# Editing a minibinder against a DUF2442 protein

A loop tyrosine, close to a serine, a proline and a threonine, marks this site on a DUF2442 domain-containing protein from Bacteroidota.

Target: MLITHHIETVIFDSNVIRVIIDGHLFEYPIEKISTKLALATDIERSCFKISPTGYGIHWPLIDEDISVDAFINKSLSYKKNS

Starting binder, 68 residues: MSEEEIKRWKRDLKRAKKAYRILKKRNDPLYKAMIKKYGEPDEGSEGFYFHDFLRKNNLLDEAFKKVQ

Modelled complex:
């Protein structure tokens, strides 16, 4: 069964990316998720698209893609270890 | 997702981006089906939307076979 997500916002703050997914906040270090995003300008970071099922996030100006499920898993593991 | 699953996801996404360009040029029924459902994707996101469409409808293997 295909899992869908509702992505409400994508925010870059200091060295972390924060995403609200299905009403819950997830965060993870930018550098650990994507070197392209770590090196990107504010404009490049703010220009993103959410896939219709909420499966992925795409940054067209830097051609970067992130799996939402992978981000959730990484964020949960990161918080548990802090 | 495991690291193996993430690698497969990225590989399939790259293949879907390539497949989109080929199938669009051919006016293939898979391309037309995606356009009918999602409309014309924003510039720069076409293959990303196509990957989402193919995955949701279990059409990845069909699309990849058509362009191999």

Every structure here is computed, and every change in binding reflects a prediction model's assessment of the interface, not a measurement. Each step edits the current lead, initially the starting binder.

## Step 1: phenylalanine in place of His51

The binder's His51, in helix 3, rests against target Tyr55. What does a nonpolar ring do here?

Prediction: Binding is essentially unchanged, and His51 stays. Phenylalanine makes the same contact, apparently adding little.

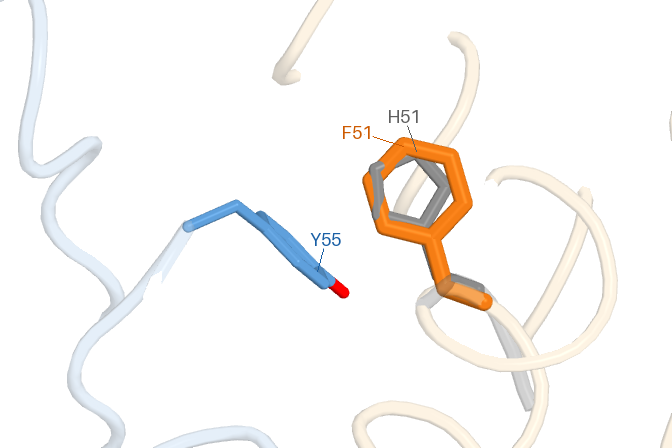
Phenylalanine in place of His51 near target Tyr55, with the old side chain gray, the new orange and target residues blue. The close-ups each come from a single predicted structure, whose polar contacts are dashed; some don't hold up in repeat predictions, and the text doesn't count them.

## Step 2: tyrosine in place of Phe48

Phe48, in helix 3, lies against target Ser51, Gly56, Ile57 and His58. How does an added hydroxyl fare?

Prediction: Binding is weaker, and no reliable pose emerges. The hydroxyl may lack room or a partner.

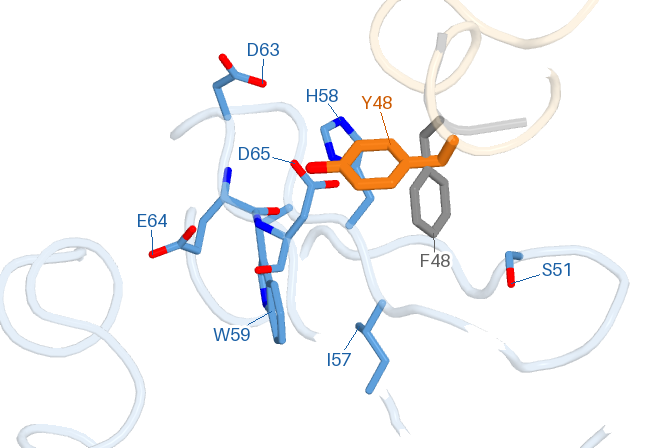
Tyrosine in place of Phe48, overlaid on the earlier pose near target Ser51, Ile57 and His58.

## Step 3: glutamate in place of Lys37

Lys37, in helix 2, has no consistent target contact. Does reversing its charge matter?

Prediction: Binding is improved, and Glu37 joins the current lead. It has no consistent contact either, so contacts cannot explain the gain.

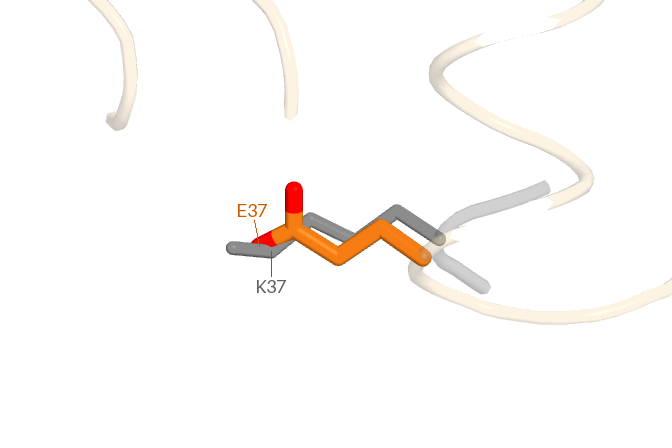
Glutamate in place of Lys37, with no target residue close enough to draw.

## Step 4: glutamate in place of Ile6

Ile6, in helix 1, touches target Ala70. What happens with an acid here?

Prediction: Binding is stronger, so Glu6 is kept. It still touches Ala70 and takes over a salt bridge to target Lys74 from binder Glu3. Combining packing and charge pairing probably helps.

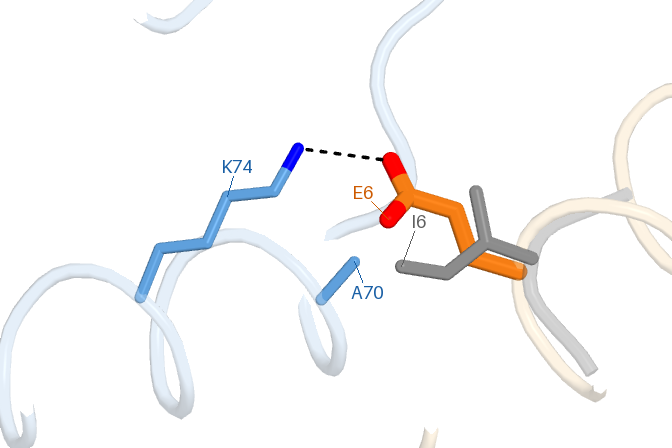
Glutamate in place of Ile6 near target Ala70 and Lys74.

## Step 5: tyrosine in place of Glu6

Glu6 meets target Ala70 and Lys74. How does an aromatic ring compare?

Prediction: The calculation disfavors it. Tyrosine contacts target Ser67 and Ala70, but that packing seems not to repay the lost salt bridge.

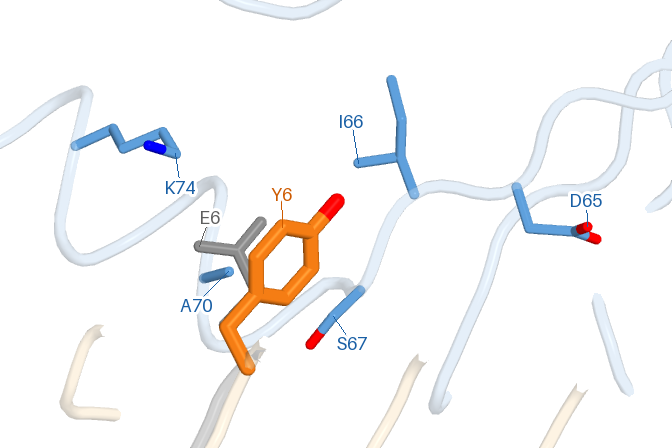
Tyrosine in place of Glu6 near target Ser67, Ala70 and Lys74.

## Step 6: arginine in place of Glu6

What if the residue touching target Ala70 and pairing with Lys74 turns positive?

Prediction: Binding is much weaker. Arginine holds no steady contact, and binder Met1 loses target Ala70. Repulsion from Lys74 is a likely cause.

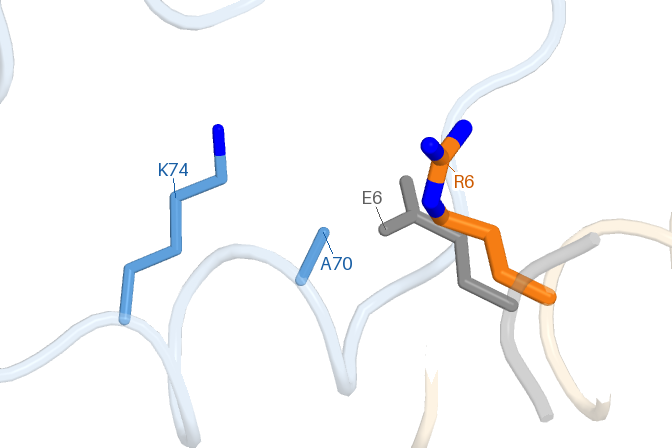
Arginine in place of Glu6 near target Ala70 and Lys74.

## Step 7: leucine in place of Tyr38

Tyr38, in helix 2, leans on target Pro52. Does the ring matter?

Prediction: Binding is about the same, and Tyr38 stays. Leucine also touches Pro52, suggesting that either side chain serves. Binder Arg55 gains a hydrogen bond to target Thr53 without evident benefit.

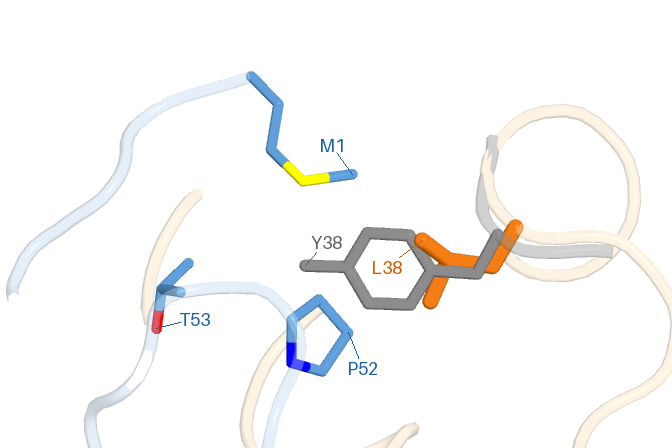
Leucine in place of Tyr38 near target Pro52 and Thr53.

## Step 8: glutamine in place of Tyr49

The binder's Tyr49, in helix 3, also meets target Pro52. What does a flexible amide do?

Prediction: Binding hardly changes, and Tyr49 remains. Glutamine only grazes Pro52, so this contact probably contributes little.

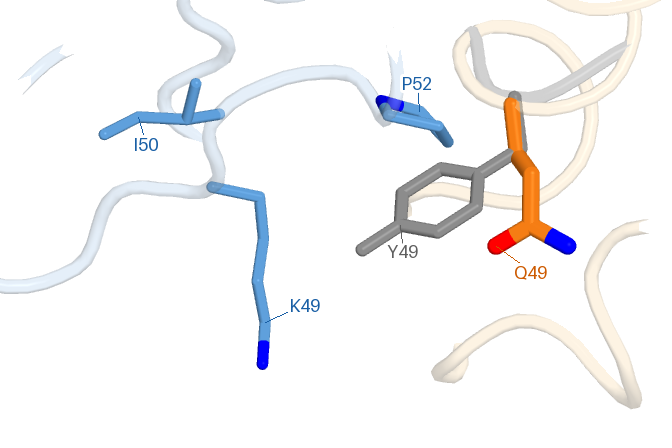
Glutamine in place of Tyr49 near target Lys49, Ile50 and Pro52.

## Step 9: methionine in place of His51

In the current lead, His51 no longer touches the target consistently. How does a flexible, nonpolar chain fare?

Prediction: The calculation favors it, and Met51 is carried forward. It settles against target Tyr55, while binder Phe48 gains contacts with target Lys49 and Tyr55, and binder Arg55 with target Leu2. Methionine's flexibility may let its neighbors seat better.

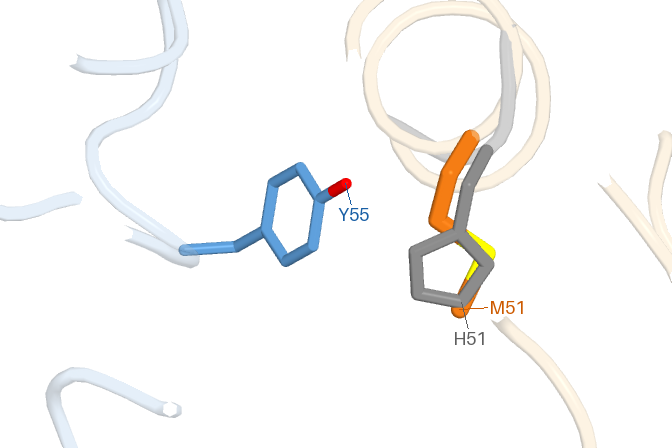
Methionine in place of His51 near target Tyr55.

## Step 10: methionine in place of Phe48

Phe48 now touches target Lys49 through Ser51 and Tyr55 through His58. What does the same flexible chain do here?

Prediction: Binding is reduced. Methionine loses target Tyr55, Gly56 and Ile57, and binder Arg55 loses target Leu2, although binder Ser45 gains target Lys49. A flat ring probably fills this space better.

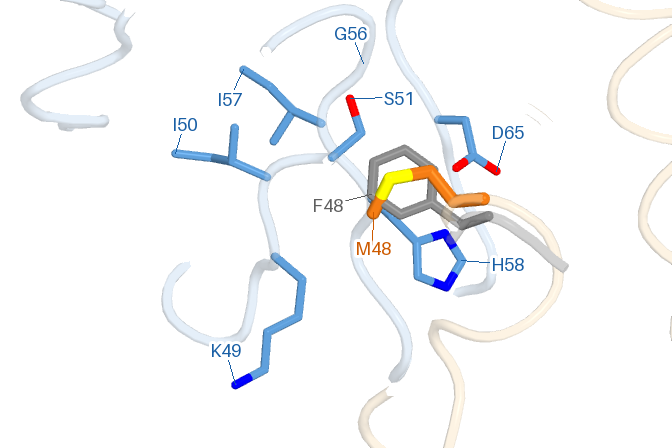
Methionine in place of Phe48 near target Ser51, Gly56, Ile57 and His58.

## Step 11: valine in place of Asp52

Asp52, in helix 3, touches target Pro52 and Tyr55 and hydrogen-bonds to Ser51 and Thr53, including Thr53's backbone. What follows from making it nonpolar?

Prediction: Binding falls sharply, and the model finds no dependable pose. Valine's side chain cannot form those hydrogen bonds, which likely anchor the helix.

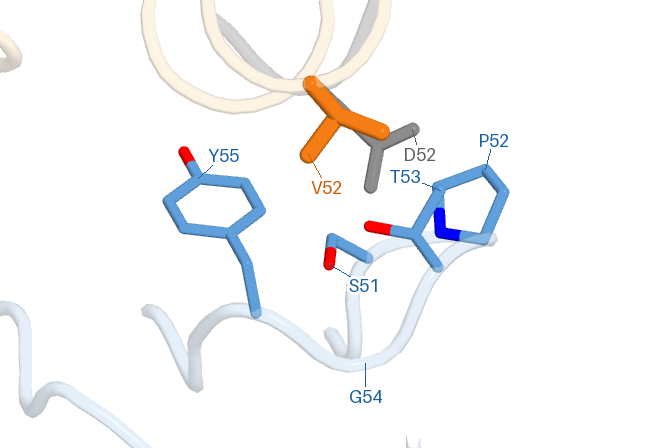
Valine in place of Asp52, overlaid on the earlier pose near target Ser51 through Tyr55.

## Step 12: phenylalanine in place of Met51

Met51 rests on target Tyr55. How does phenylalanine compare in this setting?

Prediction: Binding is weaker. The ring touches Tyr55, but binder Phe48 loses target Lys49, perhaps because a rigid neighbor adapts less well. Phenylalanine has now matched histidine and trailed methionine.

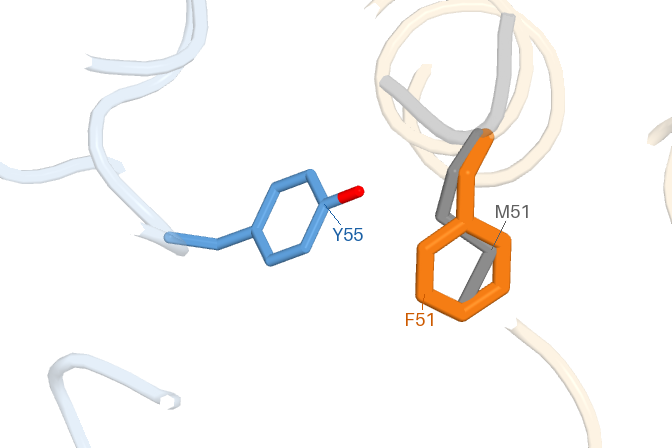
Phenylalanine in place of Met51 near target Tyr55.

## Step 13: glutamate in place of Asp42

Asp42, in a binder loop, lies against target Lys49 and forms a salt bridge with it. Does length matter?

Prediction: Binding is effectively unchanged, so Asp42 stays. Glutamate gives up the packing but keeps the bridge, suggesting either acid will do.

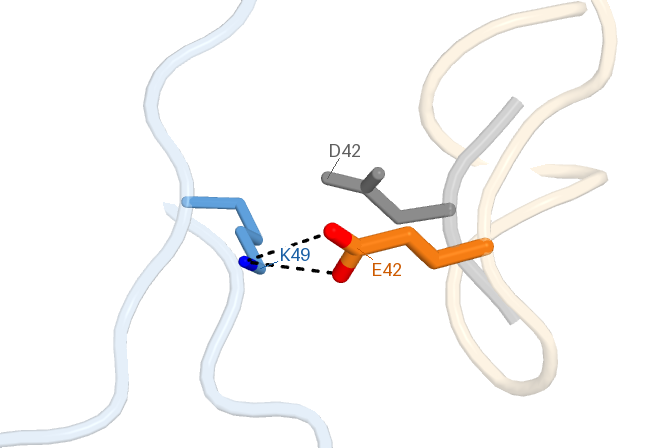
Glutamate in place of Asp42 near target Lys49.

## Step 14: threonine in place of Glu6

Glu6 reaches target Ala70 and Lys74. What about a short, neutral side chain?

Prediction: The edit is disfavored by the calculation. Threonine only brushes Ala70, apparently lacking both reach and charge. Binder Met1 and Arg55 also lose target Ser67 and Leu2, respectively.

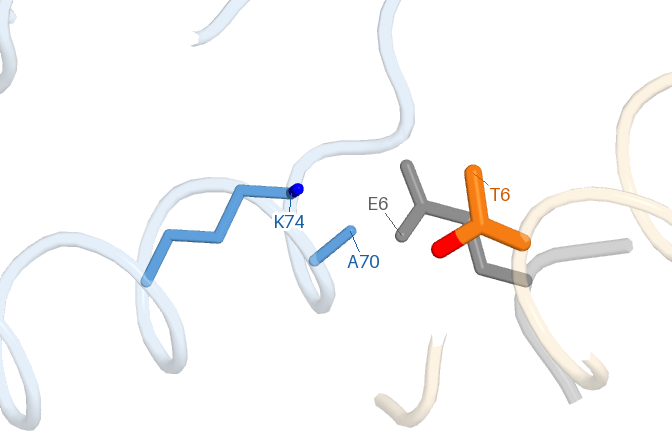
Threonine in place of Glu6 near target Ala70 and Lys74.

## Step 15: alanine in place of Leu13

Leu13, in helix 1, sits against target Asp65. What does trimming it do?

Prediction: Binding is greatly reduced. Alanine scarcely reaches Asp65, binder Lys17 loses its salt bridge to that aspartate, and binder Arg55 loses target Leu2. Leucine's bulk may support the neighboring charge pair.

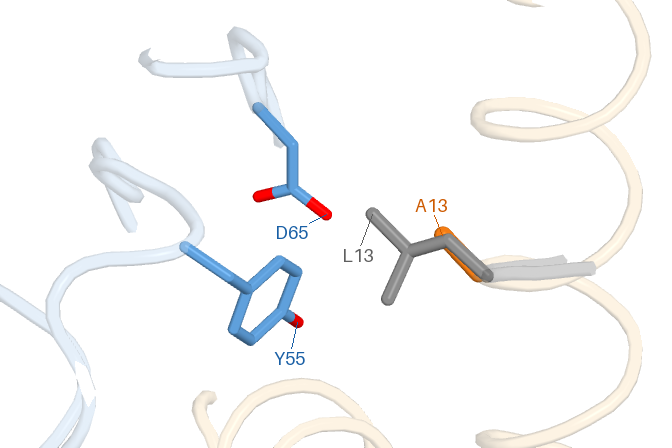
Alanine in place of Leu13 near target Tyr55 and Asp65.

## Step 16: threonine in place of Asp52

Asp52 hydrogen-bonds to target Ser51 and Thr53. How does a hydroxyl compare with its carboxylate?

Prediction: Binding is far weaker, with no trustworthy pose. Polarity alone seems insufficient, probably because one hydroxyl cannot replace two charged oxygens as acceptors.

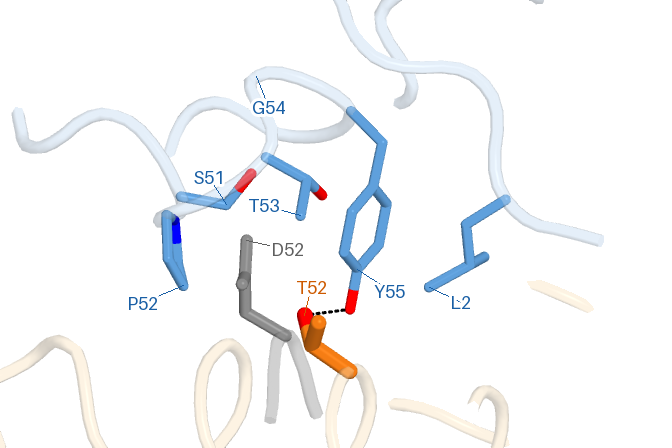
Threonine in place of Asp52 near target Leu2 and Ser51 through Tyr55.

## Step 17: tyrosine in place of Leu13

What if the leucine against target Asp65 becomes larger?

Prediction: The calculation strongly disfavors it. Tyrosine touches Asp65 and hydrogen-bonds to target His58, but binder Lys17 again loses its bridge to Asp65. Since smaller and larger residues both break that pair, fit appears to matter.

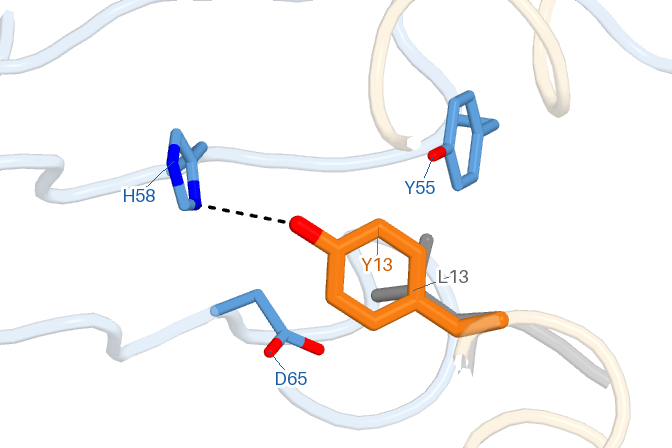
Tyrosine in place of Leu13 near target Tyr55, His58 and Asp65.

## Step 18: glutamate in place of Asp52

Asp52's carboxylate engages target Ser51 and Thr53. What does an extra methylene change?

Prediction: Binding is reduced, though less than with valine or threonine. The hydrogen bonds survive, but packing against target Ser51 goes. Binder Tyr38, Asp42 and Arg55 also lose packing against target Pro52, Lys49 and Leu2, respectively. The longer chain may nudge the binder outward.

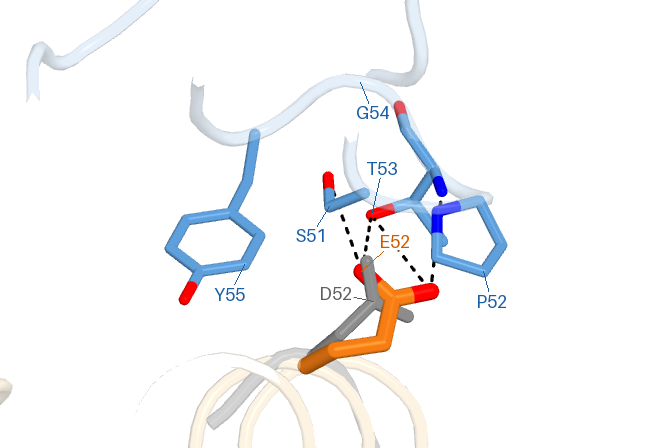
Glutamate in place of Asp52 near target Ser51 through Tyr55.

## Step 19: glutamine in place of Phe48

Phe48 spans target Lys49 through Ser51 and Tyr55 through His58. How does an amide fare there?

Prediction: Binding is weaker. Glutamine hydrogen-bonds to the backbone of target Lys49 and Gly56 but packs against only Ser51 and His58, and binder Arg55 loses target Leu2. The new bonds apparently cannot replace the ring's broad contact.

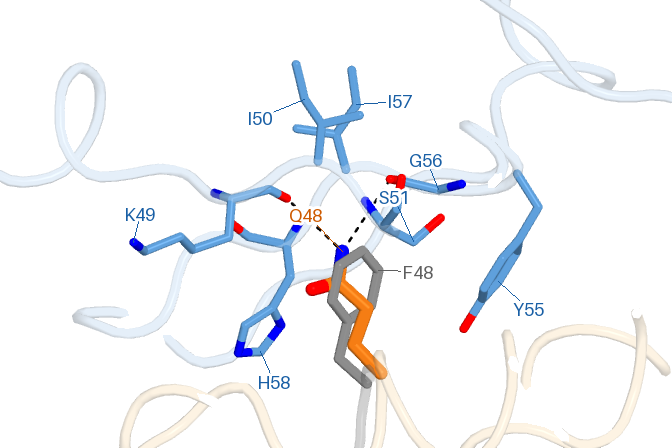
Glutamine in place of Phe48 near target Lys49, Ser51, Gly56 and His58.

## The final design

The best design carries glutamate in place of Ile6, glutamate in place of Lys37 and methionine in place of His51. Its predicted binding is much stronger than the starting binder's, and its interface is modelled with confidence.

Final sequence: MSEEEEKRWKRDLKRAKKAYRILKKRNDPLYKAMIKEYGEPDEGSEGFYFMDFLRKNNLLDEAFKKVQ

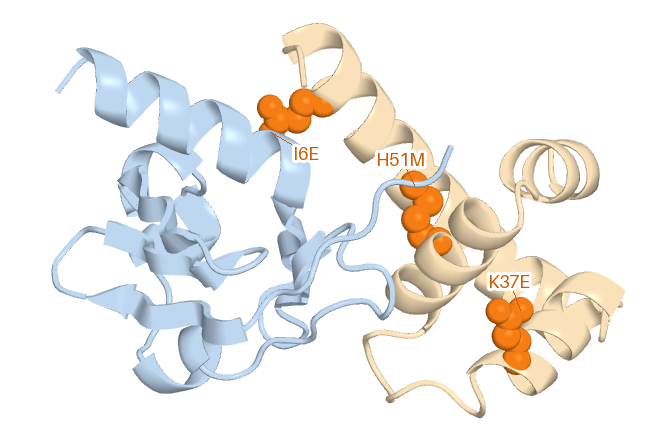
The final complex, with the target pale blue, the binder pale orange and the changed side chains as orange spheres.

## What this target wants

The predictions favor three anchors on the binder: Asp52, a short acid accepting hydrogen bonds from target Ser51 and Thr53; Phe48, a nonpolar ring beside target Gly56, Ile57 and His58; and Leu13, a medium-sized hydrophobe against target Asp65, next to binder Lys17's salt bridge. Every replacement tried at these anchors reduces predicted binding.

Around them, the calculation prefers binder Glu6 facing target Lys74, flexible Met51 against target Tyr55 and, for unclear reasons, Glu37. Binder positions 38, 42 and 49 tolerate the one alternative tried at each. Binder Trp9 touches target Tyr55 and Asp65 through Ser67, but remains untested.

The predictions argue against a positive charge facing target Lys74, a neutral or longer residue at binder position 52, resizing Leu13, and trading Phe48's ring for a polar or flexible side chain.